The binder covered a patch of methionine--tRNA ligase from the Microgenomates group where short strands and loops present leucines, methionines and a tryptophan, flanked by a lysine-bearing loop and a strongly acidic one. All structures and binding effects described here were predicted by computation, and none was measured.

Target sequence: MKKDPITFDQFTALDIRVGYIVDCQRVEGSEKLLLSTVDLGADYGTVTILSGIGPWFGPADLKGKKTAFLANLAPRPMMGHISQGMMLLVDAEDDTGKPLIMDLPSDSIPGQILR

Starting minibinder, 77 residues: GQEEEDERLFQKMKADFIQEARKFFGGTEEDIENLLTPENLERMREFLMEHKEKYRNIKDPKKKSNLLSRLFRVLFQ

Folding the sequences together gives this model.
């Protein structure tokens, strides 16, 4: 579904940046949630992010990856953890429901801004 | 009419999602209630409209669970 237009100011309100997944674990009691510890660069620091990709991915699939994150999403509590952002994923187009994790160029650095 | 069918499908999807969340989510009833804000219910309607024919015709429980897992990512993400 095509979304309505936004202004450039609305887009610039988003802090979308390179993050490096330092560590990842399953959330105890949940099949859906992975908890990632993400380095968002020196000016932002390390945050925790919950992602609903557990049915398709395990911690070993995520640890060490560099991918894109929305950093300034309002914190959301769930299952006794705080999610401090959102991993940007390519949504599934098939019956598996499996999203794709974006690869970034090897020379990208945590904290670099997507614009 | 079409509006009544859409509302019936929406209530069905909401019920299916809650059942799926209890089964696999592991959170409290409070976590589920906090997830289903008015804003997220509107996102659920948009998701239903986008996947309406697929959801209406889905018979395979695994395919339904996969679709509801995508919905979970929309509502939490």
């Amino acid at each position: 579904m095509k979304k309505d237009p936004i202004t450039f100011d609305q887009f610039t309100a988003l802090d979308i940046r390179v993050g490096y997944i330092v560590d990842c674990q399953r959330v105890e009691g949940s099949e859906k949630l992975l908890l990632s510890t993400v380095d968002l660069g020196a000016d932002y620091g390390t945050v925790t992010i919950l992602s609903g990709i557990g049915p398709w991915f395990g911690p070993a699939d995520l640890k060490g990856k560099k991918t894109a994150f929305l950093a300034n999403l309002a914190p959301r509590p769930m299952m006794g953890h705080i999610s401090q952002g959102m991993m940007l994923l390519v949504d599934a187009e098939d019956d598996t429901g499996k999203p794709l994790i974006m690869d970034l160029p090897s020379d990208s650095i945590p904290g670099q801004i997507l614009r | 009419g079409q509006e009544e069918e859409d509302e019936r499908l929406f209530q069905k999807m909401k019920a299916d999602f809650i059942q799926e969340a209890r089964k696999f989510f592991g959170g409290t009833e409070e976590d589920i209630e906090n997830l289903l804000t008015p804003e997220n219910l509107e996102r659920m309607r948009e998701f239903l409209m986008e996947h309406k024919e697929k959801y209406r015709n889905i018979k395979d429980p695994k395919k339904k669970s996969n679709l509801l897992s995508r919905l979970f990512r929309v509502l939490f993400q």

The binder's fourth helix made most of the initial contacts. Each variant added mutations to the running best, which at first was this starting design.

The first variant changed phenylalanine 72 to isoleucine and glutamine 77 to tryptophan. Phe72 had rested against the target's Lys32, Leu33 and Gly52, and Gln77 against its Met86. The pair was predicted to weaken binding. No reliable binding mode emerged, so contacts could not explain the loss.

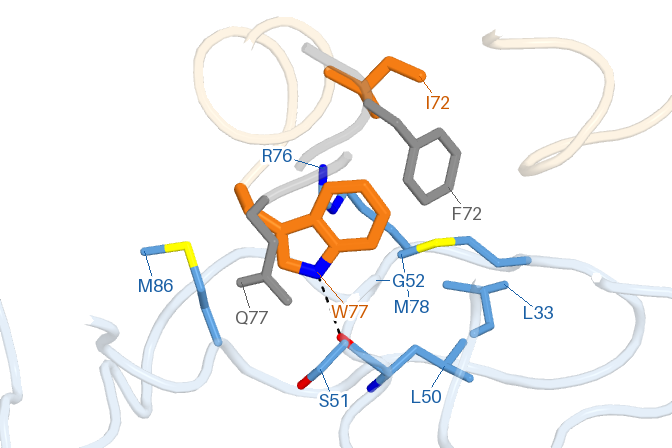
Phenylalanine 72 to isoleucine and glutamine 77 to tryptophan near target Leu33 and Met86, with old side chains gray, new ones orange and target residues blue. These views use one predicted model apiece and draw its polar contacts as dashes; the description keeps to bonds found in a majority of the models.

Next came phenylalanine 24 to glycine, serine 65 to glutamate and serine 69 to aspartate. Phe24 had touched target Glu31 and shared a backbone hydrogen bond with it, Ser65 had no steady partner, and Ser69 had hydrogen-bonded to target Lys32 while touching Trp56. This variant scored above the start and became the running best. Asp69 formed a salt bridge with Lys32, Gly24 made backbone hydrogen bonds to target Ser30, Glu31 and Lys32, and Glu65 remained unpaired. Charge pairing and a closer backbone approach may both have helped.

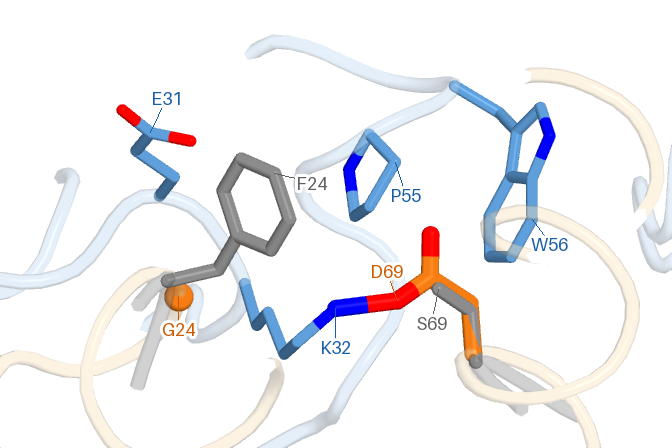
Phenylalanine 24 to glycine and serine 69 to aspartate beside target Glu31, Lys32 and Trp56.

Glycine 24 to tyrosine was paired with arginine 73 to lysine. Gly24 had bonded to the target's Lys32 loop, while Arg73 had a salt bridge to target Asp91, a hydrogen bond to the Gly97 backbone and contacts with Gly52 and Pro99. The prediction was a greatly destabilized complex. The binder could not be placed with confidence, leaving the cause open, although lysine generally offers fewer hydrogen bonds than arginine.

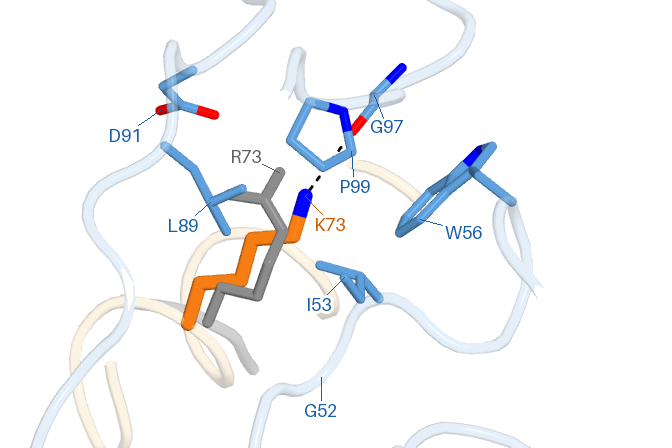
Arginine 73 to lysine among target Asp91, Gly97 and Pro99.

Another variant took phenylalanine 25 to tyrosine and glycine 27 to alanine. Phe25 had leaned on target Met78, and Gly27 had grazed Met79. Predicted to strengthen binding, both mutations were carried forward. Tyr25 lay against target Lys32 and Leu33 and bonded through its backbone to Ser30, while Ala27 only brushed the methionines. The ring's new seat plausibly helped, though it was not tested alone.

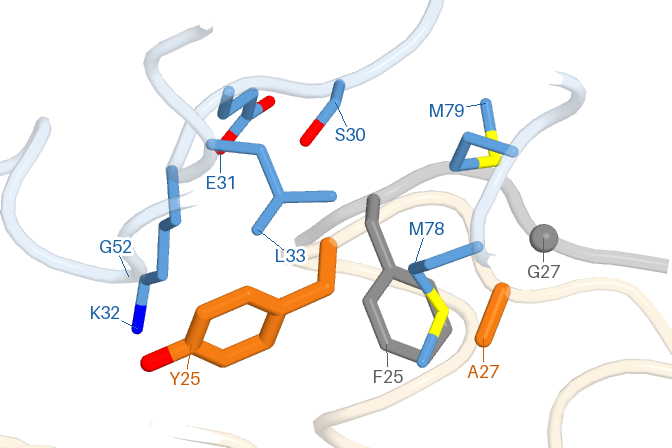
Phenylalanine 25 to tyrosine and glycine 27 to alanine with target Ser30, Lys32, Leu33 and Met79.

Phenylalanine 72 to valine was then combined with leucine 75 to phenylalanine. Phe72 had contacted target Leu33 and Met78, and the backbone of Leu75 had bonded to target Arg76. The variant scored far below the running best. There was no trustworthy arrangement to inspect, but valine may have been too short to replace the ring.

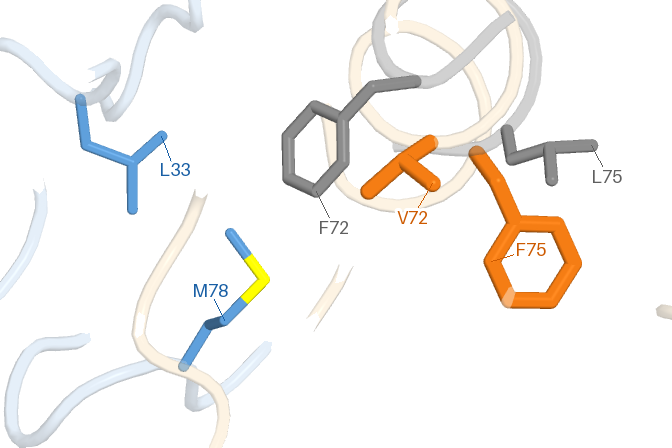
Phenylalanine 72 to valine and leucine 75 to phenylalanine near target Leu33 and Met78.

Aspartate 69 to asparagine and glutamine 77 to isoleucine altered two polar residues. Asp69 had paired with target Lys32 and touched Trp56, while Gln77 had bonded to the target's Leu50 backbone and touched Met86. Binding was predicted to weaken sharply. Asn69 kept a hydrogen bond to Lys32 without the salt bridge, and Ile77 met target Leu50 and Ser51 without a hydrogen bond. Either polar loss could have been responsible.

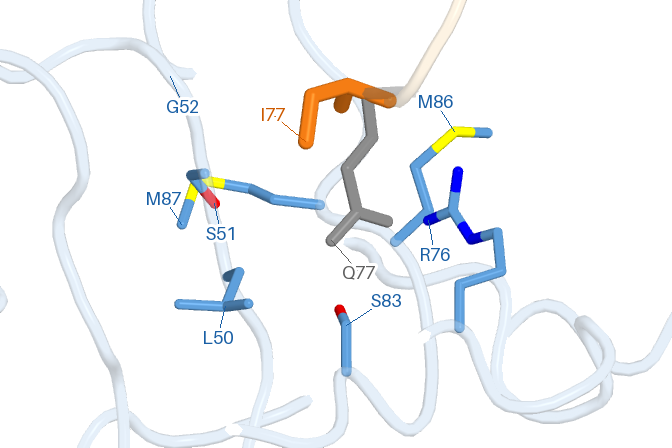
Glutamine 77 to isoleucine beside target Leu50, Ser51 and Met86.

Three mutations followed: glycine 26 to histidine, leucine 35 to glutamine and arginine 70 to isoleucine. Gly26 and Leu35 had only skimmed the target, whereas Arg70 had a salt bridge to its Asp91, a bond to its Ala92 backbone and contact with Gly97. Together they were predicted to destabilize the complex severely. His26 reached target Gly29 and Ser30 and Gln35 stayed marginal, but Ile70 retained only Gly97. Losing arginine's polar contacts probably contributed, as may the loss of backbone bonds at binder Gly24 and Leu75.

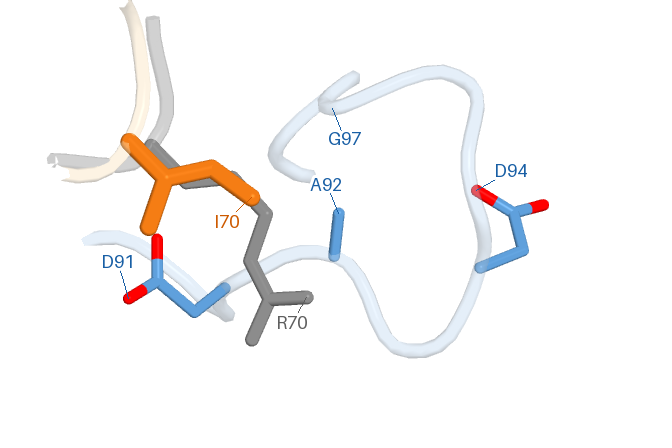
Arginine 70 to isoleucine near target Asp91, Ala92 and Gly97.

Glutamine 19 to lysine and alanine 21 to leucine changed first-helix residues that had no steady contact with the target. The variant scored above the running best and replaced it. Neither new side chain engaged the target, although binder Phe72 regained contact with target Gly52. The contacts offered little explanation, and an indirect effect on the binder's own packing is only a possibility.

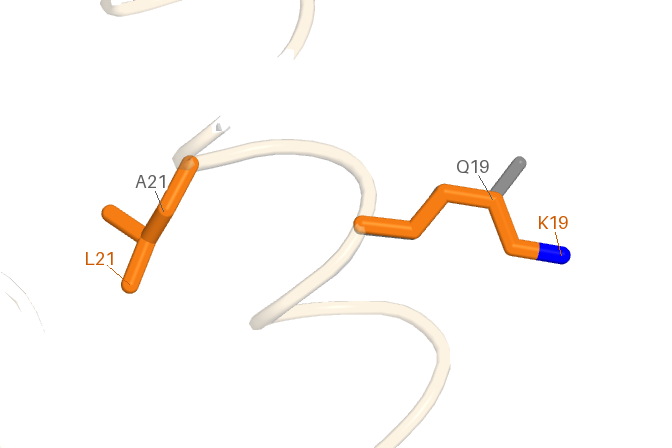
Glutamine 19 to lysine and alanine 21 to leucine, with no target residue near enough to draw.

Lysine 23 to alanine came with glutamate 50 to leucine. The old residues had grazed target Glu31 and Met1, respectively. Predicted binding was essentially unchanged, and the mutations were not kept. Ala23 still brushed Glu31 and Leu50 settled against Met1, suggesting that this extra contact was worth little.

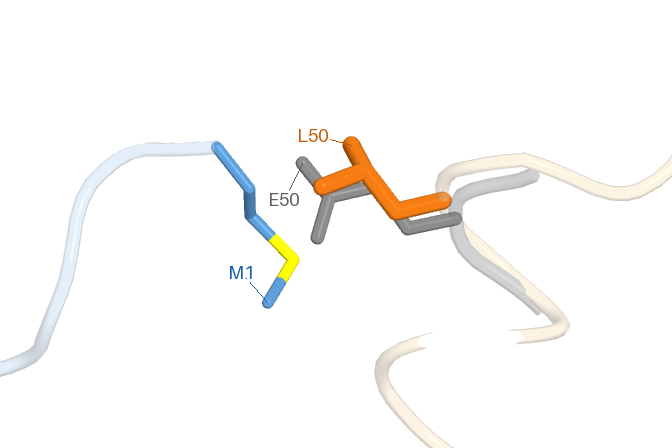
Glutamate 50 to leucine beside target Met1.

The next pair was arginine 73 to isoleucine and glutamine 77 to tryptophan. Arg73 had engaged target Asp91, Gly97 and Pro99, and Gln77 by now touched target Ser51 and Met86 and bonded to the Met87 backbone. This variant scored far below the running best. Ile73 lay on target Trp56 and Pro99, and Trp77 on target Leu73, Arg76 and Met86. The new packing apparently could not repay the lost salt bridge and hydrogen bonds.

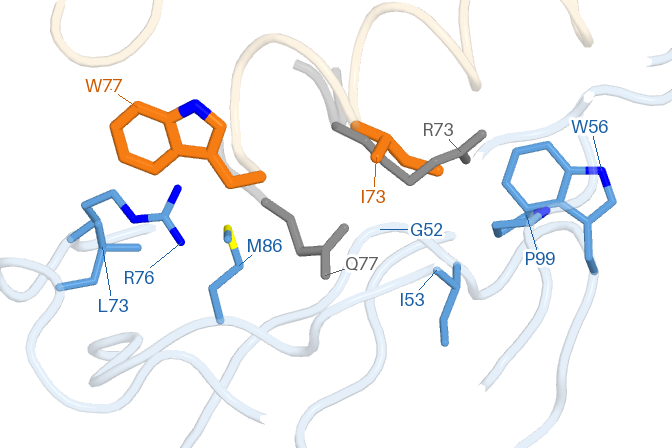
Arginine 73 to isoleucine and glutamine 77 to tryptophan among target Trp56, Arg76, Met86 and Pro99.

Tyrosine 25 to methionine was tried with glutamine 77 to phenylalanine. Tyr25 had engaged target Ser30, Lys32 and Leu33, and Gln77 target Ser51, Met86 and Met87. A large weakening of binding was predicted. Met25 preserved the packing but lost the Ser30 bond, Phe77 took the same partners as tryptophan had, and binder Gly24 lost its bond to Lys32. Missing hydrogen bonds at either site were a likely cost.

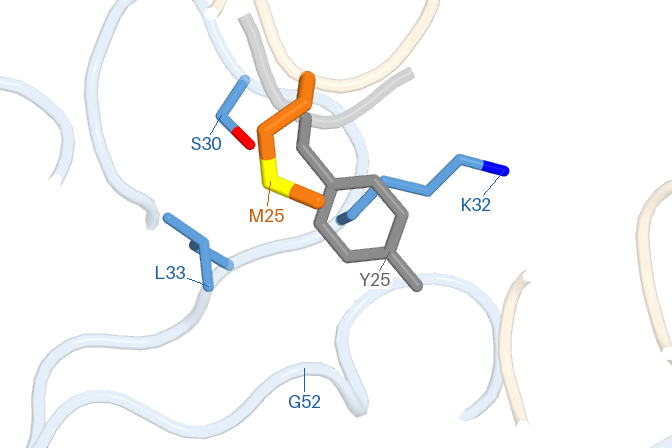
Tyrosine 25 to methionine near target Ser30, Lys32 and Leu33.

Threonine 28 to isoleucine and leucine 35 to lysine affected residues lightly touching the target, Thr28 at its Met79 and Leu35 at its Arg76 and Met78. They were predicted to destabilize the complex greatly. Ile28 had no steady partner, and Lys35 bonded to the target's Pro77 backbone. Binder Ala27 and Asp31 gained contact with Met79, but Asp31 and Phe72 left Met78, and Arg70 lost its bond to target Ala92. These shifts, or a positive charge placed near Arg76, may have outweighed the new bond.

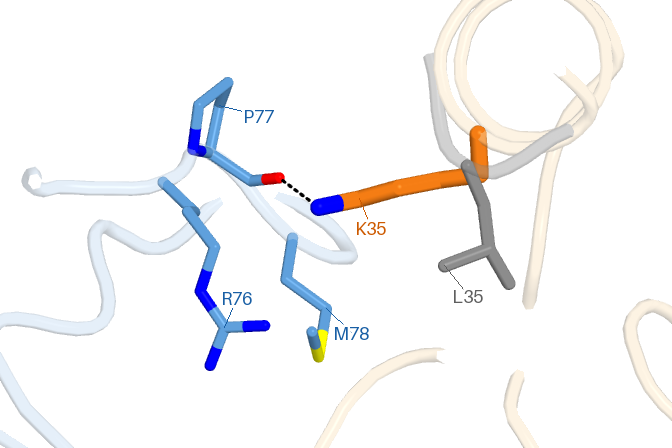
Leucine 35 to lysine beside target Arg76, Pro77 and Met78.

Leucine 35 to isoleucine, at that same lightly touching position, accompanied phenylalanine 76 to methionine. Phe76 had nestled among target Leu50, Arg76, Met78 and Ser83. The result scored below the running best. Ile35 grazed target Met79, while Met76 kept its backbone bond to Arg76 but no longer reached Leu50 or Ser83. A flexible chain probably filled this site less well than a ring.

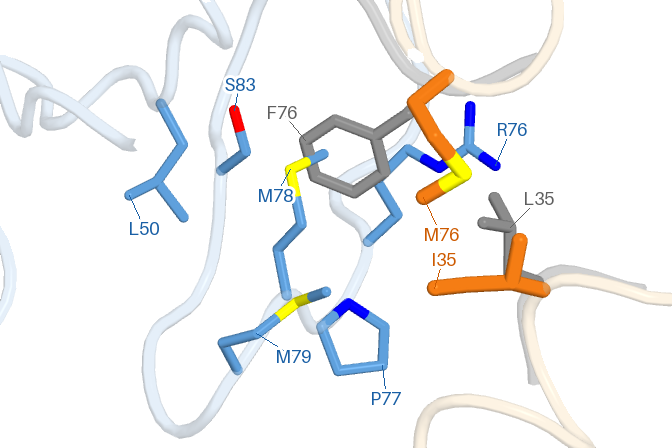
Phenylalanine 76 to methionine and leucine 35 to isoleucine with target Leu50, Arg76, Met78 and Ser83.

In another variant, lysine 63 to threonine joined phenylalanine 72 to threonine. Lys63 had formed a salt bridge with target Asp95, and Phe72 had covered target Leu33, Gly52 and Met78. The mutations were predicted to weaken binding substantially. Neither threonine held a steady contact, presumably because both were too short.

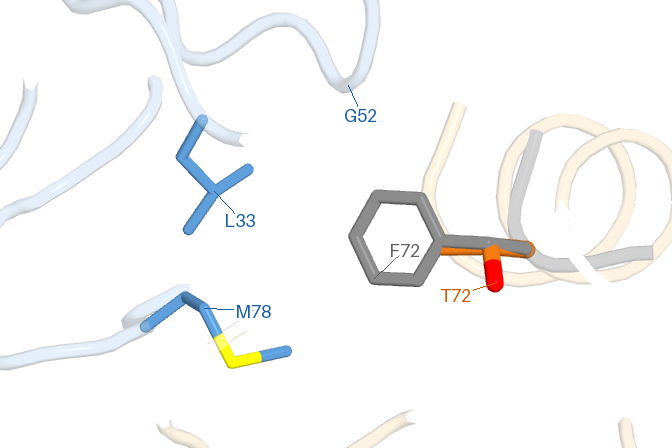
Phenylalanine 72 to threonine near target Leu33, Gly52 and Met78.

Lysine 54 to asparagine, asparagine 66 to leucine and phenylalanine 72 to leucine were made together. Lys54 had paired with target Asp95, Asn66 had bonded to the target backbone at Asp95 and Thr96, and Phe72 had occupied its hydrophobic patch. The variant scored far below the running best. Asn54 and Leu72 had no steady partners, and Leu66 touched target Trp56, Thr96 and Gly97 without hydrogen bonds. Hydrophobicity alone seemed insufficient at position 72, though a looser hold on the acidic loop could also explain the drop.

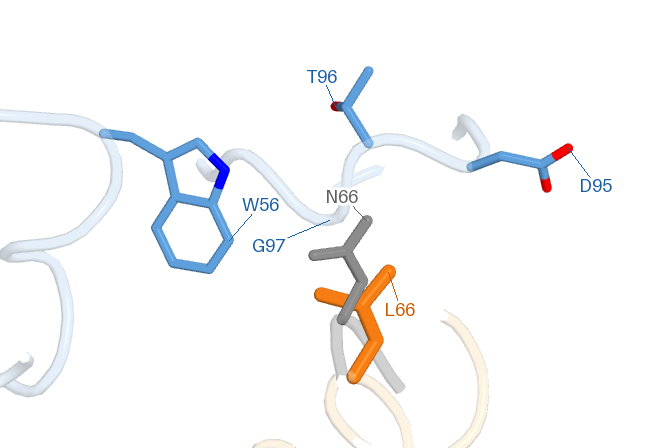
Asparagine 66 to leucine among target Trp56, Asp95, Thr96 and Gly97.

Glutamate 65 to tryptophan was combined with arginine 70 to phenylalanine. In the running best, Glu65 had acquired a salt bridge to target Lys32, while Arg70 bonded to the target's Ala92 backbone and touched Gly97. The pair was predicted to destabilize the complex strongly. Trp65 found no steady contact and Phe70 lay against target Asp91, so the rings likely suited these charged surroundings poorly.

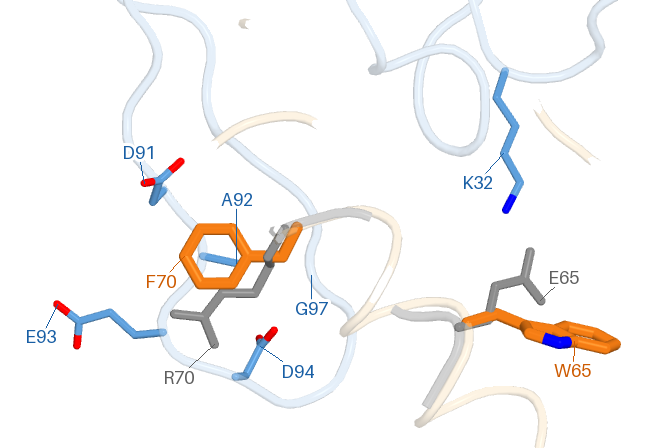
Arginine 70 to phenylalanine and glutamate 65 to tryptophan near target Lys32, Asp91 and Ala92.

The best design overall carried Lys19, Leu21, Gly24, Tyr25, Ala27, Glu65 and Asp69. It scored far above the start, and its interface was predicted with confidence.

Final sequence: GQEEEDERLFQKMKADFIKELRKGYGATEEDIENLLTPENLERMREFLMEHKEKYRNIKDPKKKENLLDRLFRVLFQ

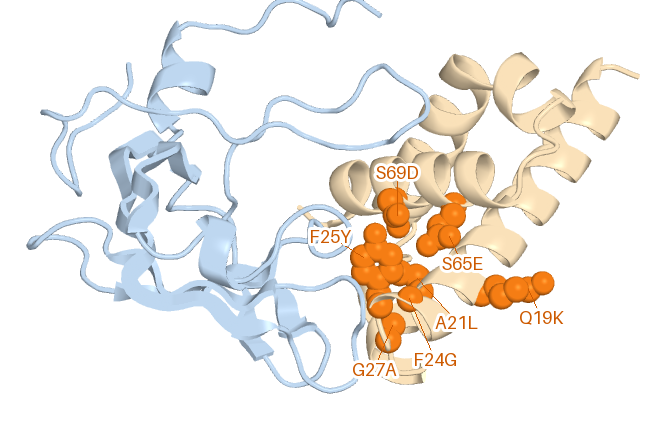
The whole final complex, with the target pale blue, the binder pale orange and side chains that differ from the start as orange spheres.

The predictions favored a binder with aromatic packing surrounded by well-matched polar groups. Phenylalanines at binder positions 72 and 76 covered the target's Leu33, Leu50 and Met78. The target's Lys32 was met by acidic binder residues at 20, 65 and 69, with glycine at 24 and tyrosine at 25 bonding to that loop through their backbones. The acidic loop was matched by binder lysines at 54 and 63, arginines at 70 and 73 and asparagine at 66, while glutamine at 77 bonded to the target's Met87 backbone.

The predictions disfavored variants with nonaromatic residues at 72 or 76, hydrophobic replacements at 65, 66, 70, 73 or 77, or substitutions of binder Leu35. Because mutations always came in groups, these preferences remain inferences, best supported where they recurred, as with keeping the ring at 72 and the polar side chain at 77.